**Reading a Helical Binding Site: Computed Designs Against RidA**

E46 is the most distinctive residue of this site: an acidic side chain on a target helix whose neighbors are largely small or greasy. The target is the enamine deaminase RidA from Actinomycetes, a member of a family that clears reactive enamine and imine intermediates. Around E46 lie M39, V42, A43 and A47; a second helix adds R77, A78, T81 and A82, and a loop contributes P31 and G32.

The target sequence is: MGPYSTAIRSNGFVHLSGQGGLDPATGERVPGGIQAETMQTVANIEALLGRAGLSLMDLVSVTCYLVDLGEWEMMNRAYSTALGDARPVRTAVGVSALPFGLRLEMTAIADAAR

The binder is a 70-residue helical miniprotein. The starting sequence is: MRFRRRLRRMLERAEELFADVLTEEDKEEFRRKARELVENADPRRSRLMVPLVLRILPPLRVPPSPEDLQ

The predicted pose of the binder on its target:
Amino acid sequence: MGPYSTAIRSNGFVHLSGQGGLDPATGERVPGGIQAETMQTVANIEALLGRAGLSLMDLVSVTCYLVDLGEWEMMNRAYSTALGDARPVRTAVGVSALPFGLRLEMTAIADAAR
Amino acid sequence: MRFRRRLRRMLERAEELFADVLTEEDKEEFRRKARELVENADPRRSRLMVPLVLRILPPLRVPPSPEDLQ
């Protein structure tokens, strides 16, 4: 575990550390490209929220970091599939690199004040 | 919206999402597993959806990137 918290609850919000398409059982990047990584990233976020008693419907903000913005449309389709009816605000930006050779990383904030 | 209906919809969209990298045999196996997953779904035990969908996907092949083809 790195030198930071995976999730912090403060002032009615849960702030999640950046999540990527790493298999929670092995810690390795999932195969299948940007769409598989996107699905796994959202799965990891959902699991963290579940530990706090929350669901994807409680998300209020998501930032997506992509190594290749040319993959944005493919990422967006997988993101939409995984989020279902959840509709947080979103920013997507390109970056030069991500840890573990990831194509995508997402940070997220959820509203826990219910 | 009912949990089973939402799960079924997500499974259908997931099949479409990965259609280009699944063989017809993979699609048939995915559909069989998806029917079982929906039939056995119990939101009282867990409300997680995305991990359930990922558990039944067959191993995905990554096609060569445009960079690999240059």

In the starting model, the binder's helix 1 lays M10, R13, L17 and F18 against the target's helices. L48 and helix 3 (M49, V50, P51, L54) cover the stretch from M39 to A47, with the backbones of M49 and V50 hydrogen-bonded to E46. V62 reaches P31 and G32. All structures and binding effects described here are computed estimates, and only experiments could confirm them. Each design below is compared with the template, meaning the best design up to that point.

1. The first substitution is V50I, in the binder's helix 3. Taken on its own, V50I is predicted to disfavor binding, so the template stays unchanged. V50 nestles against the target's M39, A43 and A82, and its backbone hydrogen-bonds to E46. The model of the variant is too uncertain to show what I50 touches. Isoleucine is one carbon larger, and perhaps this pocket has little room for it.

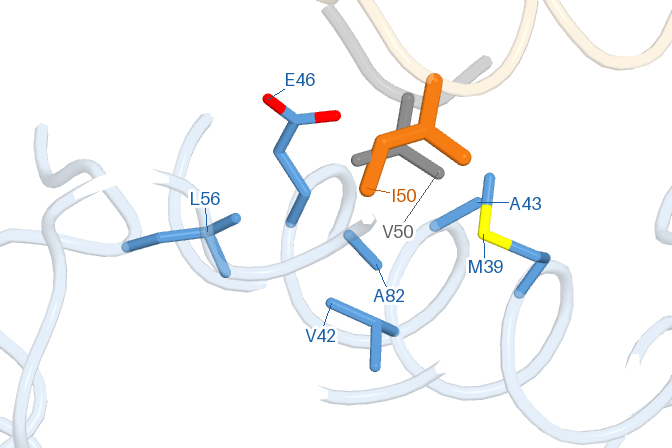
Close-up of V50I, with the old side chain in gray, the new one in orange and target residues, including M39, A43, E46 and A82, in blue. Here and below, any dashes link polar atoms that lie close in one sampled model; some don't hold up in repeat predictions, and the text doesn't count them.

2. The next substitution is L60F, in the loop after helix 3. So, the L60F variant versus the template: the variant is predicted to bind far weaker, and the template is kept. L60 makes only light contact with the target's P31, G32 and A36. No reliable placement emerges for F60. A plausible reading is that the bulky aromatic ring does not fit easily against this part of the target.

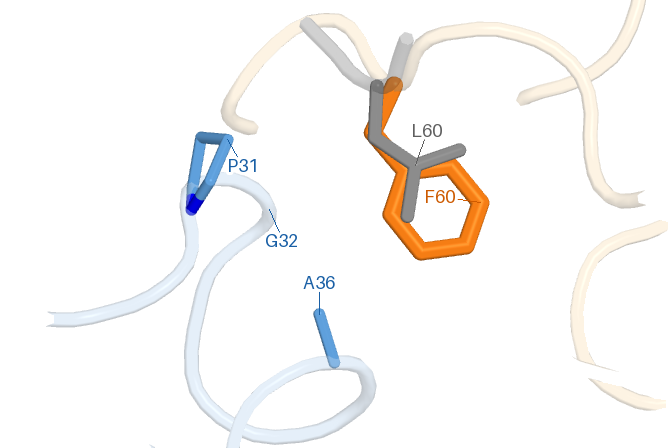
Close-up of L60F beside target residues P31, G32 and A36.

3. Here the substitution is F18Y, in helix 1. Of the two, the template and the F18Y variant, the better predicted binder of the target is the template, which carries on. F18 rests its ring on the target's Q35, A36 and M39. The variant's pose is not trustworthy enough to read Y18's contacts. Tyrosine keeps the ring but adds a polar hydroxyl, which may be poorly placed in a largely nonpolar contact.

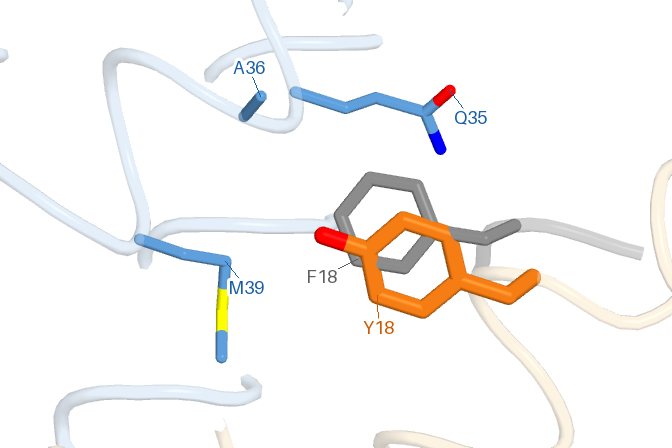
Close-up of F18Y beside target residues Q35, A36 and M39.

4. This design makes the substitution D26E, in helix 2. Taken on its own, D26E is predicted to favor binding, and it becomes part of the template. Neither D26 nor E26 keeps any steady contact with the target. The negative charge is retained and the side chain grows by one carbon, but the contacts do not explain the gain.

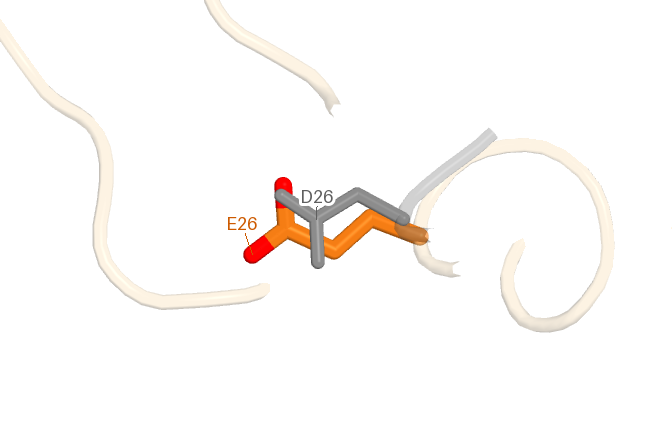
Close-up of D26E, with no target residue close enough to be drawn.

5. The substitution is R9Y, near the start of helix 1. So, the R9Y variant versus the template: the variant is predicted to bind far weaker, and R9 remains. R9 has no steady contact with the target, and the model of the variant is too unsure to reveal new ones. The change removes a positive charge and adds an aromatic ring, yet nothing in the contacts accounts for so large a loss.

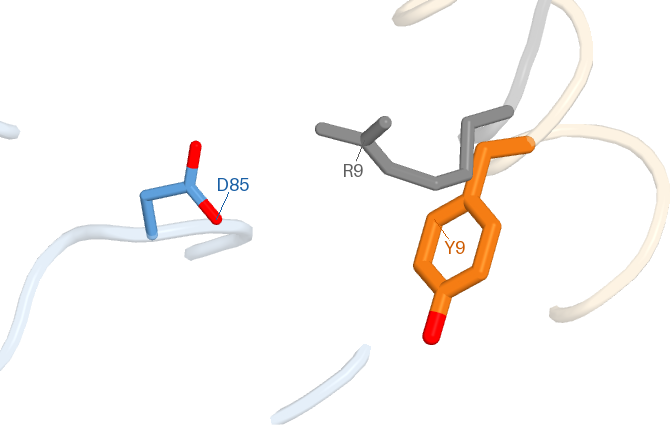
Close-up of R9Y with target residue D85.

6. The substitution is M49K, at the start of helix 3. Of the two, the template and the M49K variant, the better predicted binder of the target is the template, by a wide margin, so M49 stays. The recorded link here is a hydrogen bond from M49's backbone to the target's E46, not a side-chain contact. K49 has no dependable modelled position. Lysine's positive charge might seem suited to acidic E46, but that attraction evidently does not rescue the prediction.

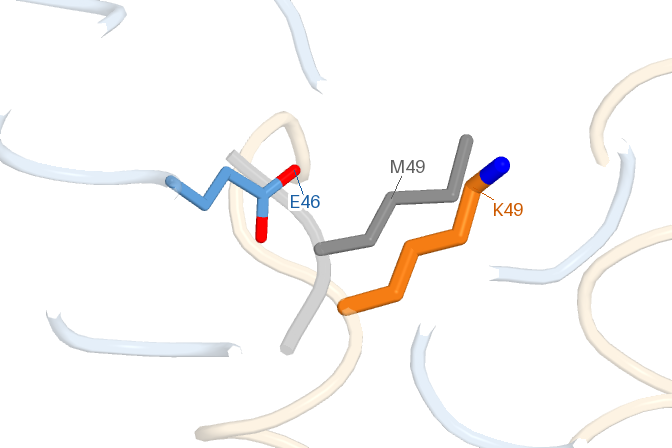
Close-up of M49K beside target residue E46.

7. The substitution is L54V, further along helix 3. Taken on its own, L54V is predicted to favor binding, and V54 enters the template. L54 lies against the target's M39 and Q40; V54 keeps both and adds A43. Nearby, V50 also gains contact with V42. The smaller side chain may let this stretch of the binder settle more closely onto the target helix.

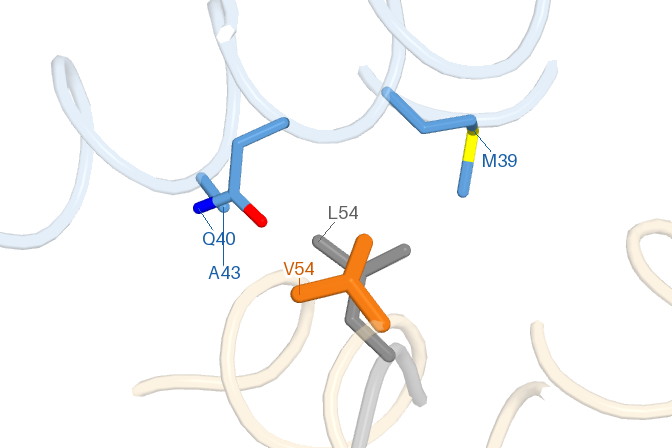
Close-up of L54V beside target residues M39, Q40 and A43.

8. The substitution is L48Y, in the loop leading into helix 3. So, the L48Y variant versus the template: the variant is predicted to bind far weaker, and L48 is retained. L48 sits on the target's E46 and A47. The model cannot place Y48 with confidence. Tyrosine is both larger and more polar than leucine, and either property could be unwelcome here.

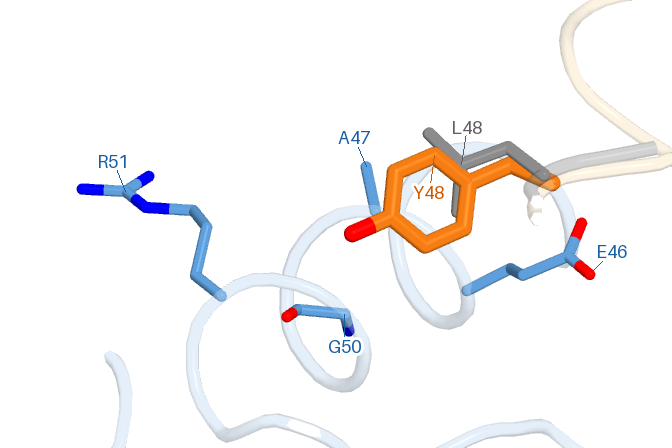
Close-up of L48Y beside target residues E46, A47, G50 and R51.

9. The substitution is R61V, in the loop after helix 3. Of the two, the template and the R61V variant, the better predicted binder of the target is the template, which goes forward unaltered. R61 only grazes the target's G32, and V61 has no steady contact at all. The neighboring L60 does gain packing against G32, so the contacts show both a small loss and a small gain, and do not settle why the prediction falls.

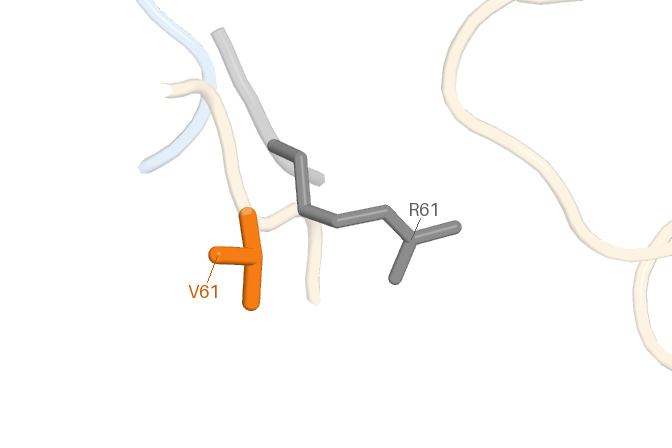
Close-up of R61V, with no target residue close enough to be drawn.

10. The substitution is P51Q, in helix 3. Taken on its own, P51Q is predicted to favor binding, and Q51 joins the template. P51 packs against the target's A43; Q51 instead forms a backbone hydrogen bond to E46. V50 gains packing on E46 but gives up M39, and R13 loses T81. Proline's backbone nitrogen carries no hydrogen, so replacing it probably makes the new bond possible, at a modest cost in packing.

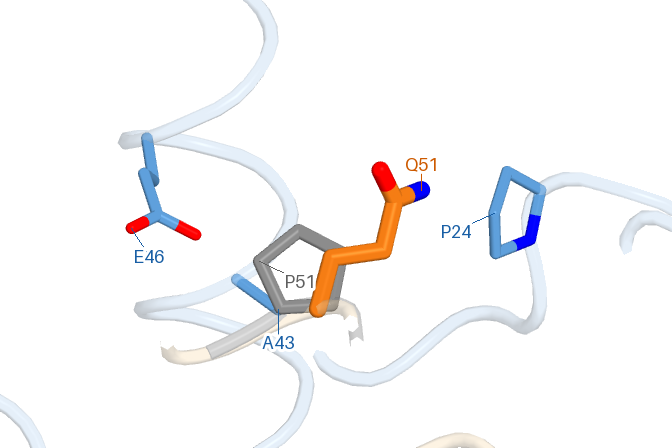
Close-up of P51Q beside target residues P24, A43 and E46.

11. The substitution is F18L, returning to helix 1. So, the F18L variant versus the template: the variant is predicted to bind far weaker, and F18 is kept. F18 covers the target's Q35, A36 and M39, whereas L18 holds only Q35. Elsewhere, L60 exchanges its backbone hydrogen bond with G32 for packing on the same residue. Leucine is nonpolar too, so the shortfall probably reflects the lost size and reach of the aromatic ring.

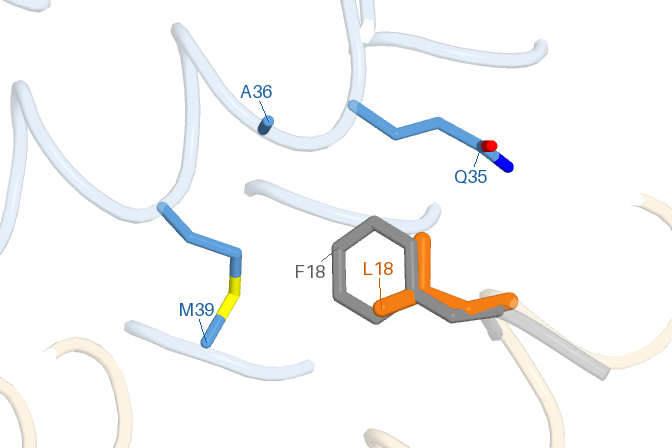
Close-up of F18L beside target residues Q35, A36 and M39.

12. The substitution is M49N, at the start of helix 3. Of the two, the template and the M49N variant, the better predicted binder of the target is the template, again by a wide margin, and M49 persists. M49's backbone is hydrogen-bonded to the target's E46; whether N49 preserves that bond cannot be judged from so uncertain a model. Asparagine is shorter and polar, and like lysine it seems a poor replacement for methionine's nonpolar side chain.

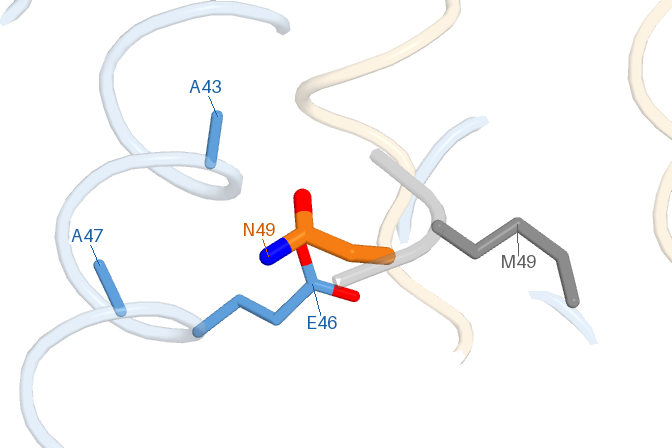
Close-up of M49N, laid onto the earlier design's pose, beside target residues A43, E46 and A47.

13. The substitution is F18D, in helix 1. Taken on its own, F18D is predicted to disfavor binding strongly, and the template does not change. The aromatic contact with the target's Q35, A36 and M39 is replaced by a short, negatively charged side chain whose placement the model cannot fix. Burying a charge against nonpolar A36 and M39 is likely to be costly.

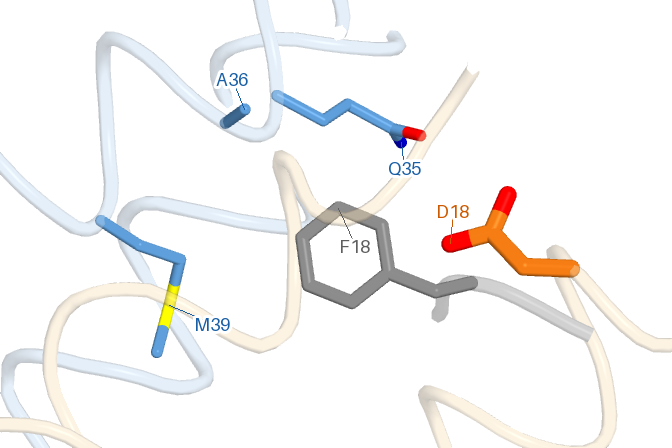
Close-up of F18D, laid onto the earlier design's pose, beside target residues Q35, A36 and M39.

14. The substitution is L17M, one position earlier in helix 1. So, the L17M variant versus the template: the variant is predicted to bind weaker, and L17 stays. L17 touches the target's Q35, M39, R77 and A78; M17 trades R77 for T81. Meanwhile F18 loses M39, and L60 loses its backbone hydrogen bond with G32. Methionine is nonpolar but more flexible, which may make the packing here less settled.

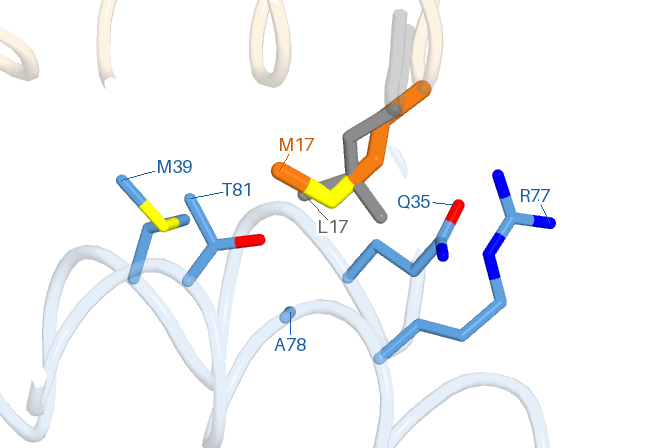
Close-up of L17M beside target residues Q35, M39, R77, A78 and T81.

15. The substitution is R61T, in the loop after helix 3. Of the two, the template and the R61T variant, the better predicted binder of the target is the template, so R61 remains. Both R61 and T61 merely skim the target's G32. Around them, R13 gains T81 and L60 gains packing on G32, but L60 loses its backbone hydrogen bond with G32 and V62 no longer packs there. Those losses may outweigh the gains.

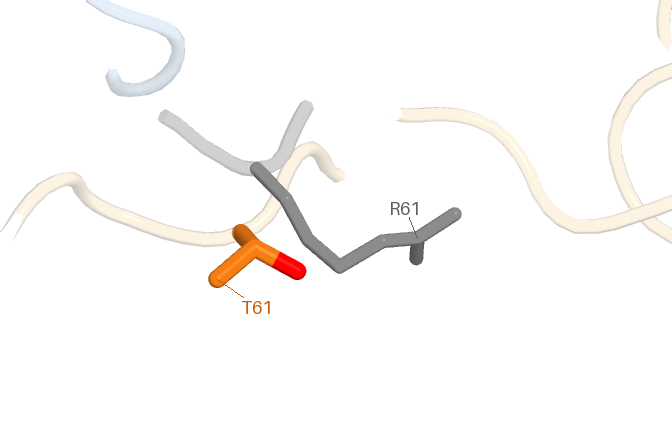
Close-up of R61T, with no target residue close enough to be drawn.

16. This design combines A14V in helix 1, L22M in the following loop and S46E in the loop before helix 3. Taken together, A14V, L22M and S46E are predicted to favor binding, and all three enter the template. A14 scarcely meets the target's T81, while V14 packs on M39. Position 22 has no steady contact before or after, and the binder's new E46 only brushes the target's E46. M10 and L17 gain T81, and R47's side chain hydrogen-bonds to the backbone of G53; L17 gives up Q35 and M39, and L48 gives up its packing on E46. The extra nonpolar bulk of V14 may help, but the substitutions were not separated, so none can claim the credit.

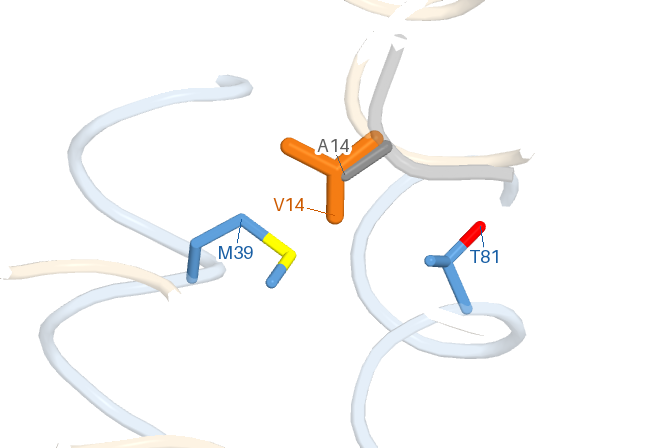
Close-up of A14V beside target residues M39 and T81.

17. This design combines R47Y, M49K and V50M, all at or just before the start of helix 3. So, the R47Y, M49K, V50M variant versus the template: the variant is predicted to bind weaker, and none of the three is adopted. R47 packs on the target's G53 and hydrogen-bonds to its backbone; Y47 has only faint contacts with E46, G50, L54 and S55. K49 keeps the backbone bond to E46. M50 does too, exchanging V42 for M39, while M10 loses A82. The lost R47 interaction is a plausible contributor, but the combination cannot isolate it.

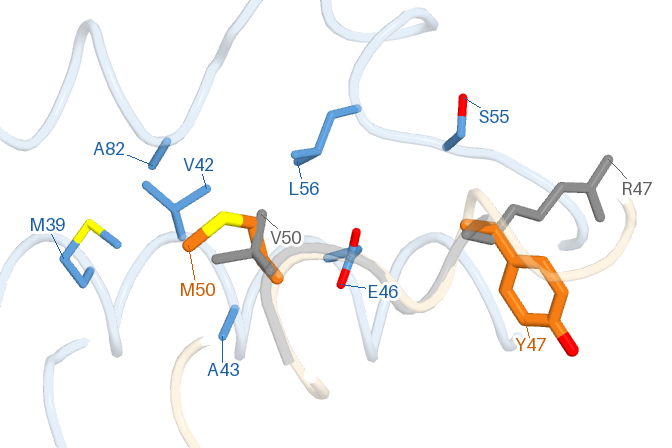
Close-up of V50M and R47Y beside target residues including M39, A43, E46, S55 and A82.

18. The substitution is L48F, in the loop before helix 3. Of the two, the template and the L48F variant, the better predicted binder of the target is neither; they come out about the same, and L48 is retained. L48 lightly touches the target's E46, and F48 adds an equally light touch on G50, while V54 loses Q40. These small shifts fit a nearly neutral result.

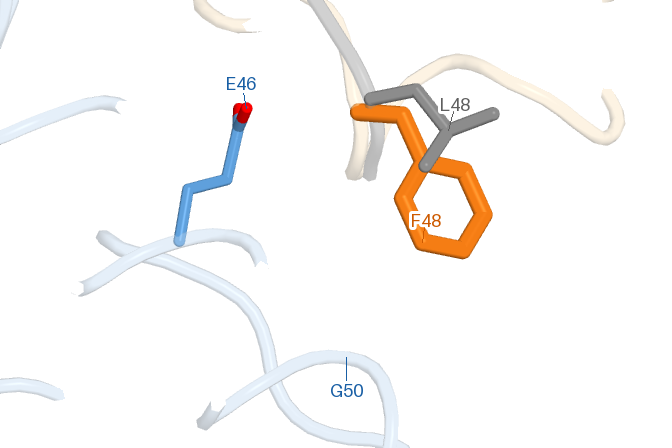
Close-up of L48F beside target residues E46 and G50.

The overall best is the design carrying D26E, L54V, P51Q, A14V, L22M and S46E, predicted to bind far better than the start. Its sequence is: MRFRRRLRRMLERVEELFADVMTEEEKEEFRRKARELVENADPRRERLMVQLVVRILPPLRVPPSPEDLQ

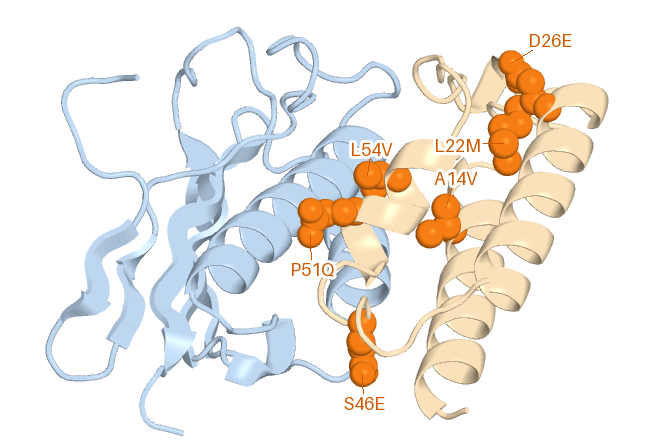
The whole final complex, with the target in pale blue, the binder in pale orange and the side chains that differ from the start as orange spheres.

What does this target want from a binder? The predictions favor a nonpolar face on helix 1, with F18 at its center. That position needs a full, unadorned aromatic ring against Q35, A36 and M39: tyrosine, leucine and aspartate all fare worse. At position 17, leucine is preferred to methionine against the R77–T81 helix.

On helix 3, the predictions favor compact side chains over M39 and A43, together with backbone hydrogen bonds to the target's E46. Valine does better than leucine at position 54, and better than isoleucine at position 50. Methionine at 50 was tried only within a losing combination. Glutamine improves on proline at 51. Methionine should stay at 49, since lysine and asparagine each cost heavily alone, although the backbone bond can survive with lysine.

In the loops, leucine suits position 60, where phenylalanine is strongly disfavored. Position 48 accepts leucine or phenylalanine but not tyrosine. Arginine is worth keeping at 61, and also at 9, though the contacts explain neither preference well. R47's bond to G53 looks useful, but its value has not been isolated. Nor have the separate effects of V14, M22 and the binder's E46, while the benefit of E26 is predicted without a visible cause. Above all, the predictions advise against placing polar or charged groups where F18 meets the target, and against assuming that a larger side chain will bind better.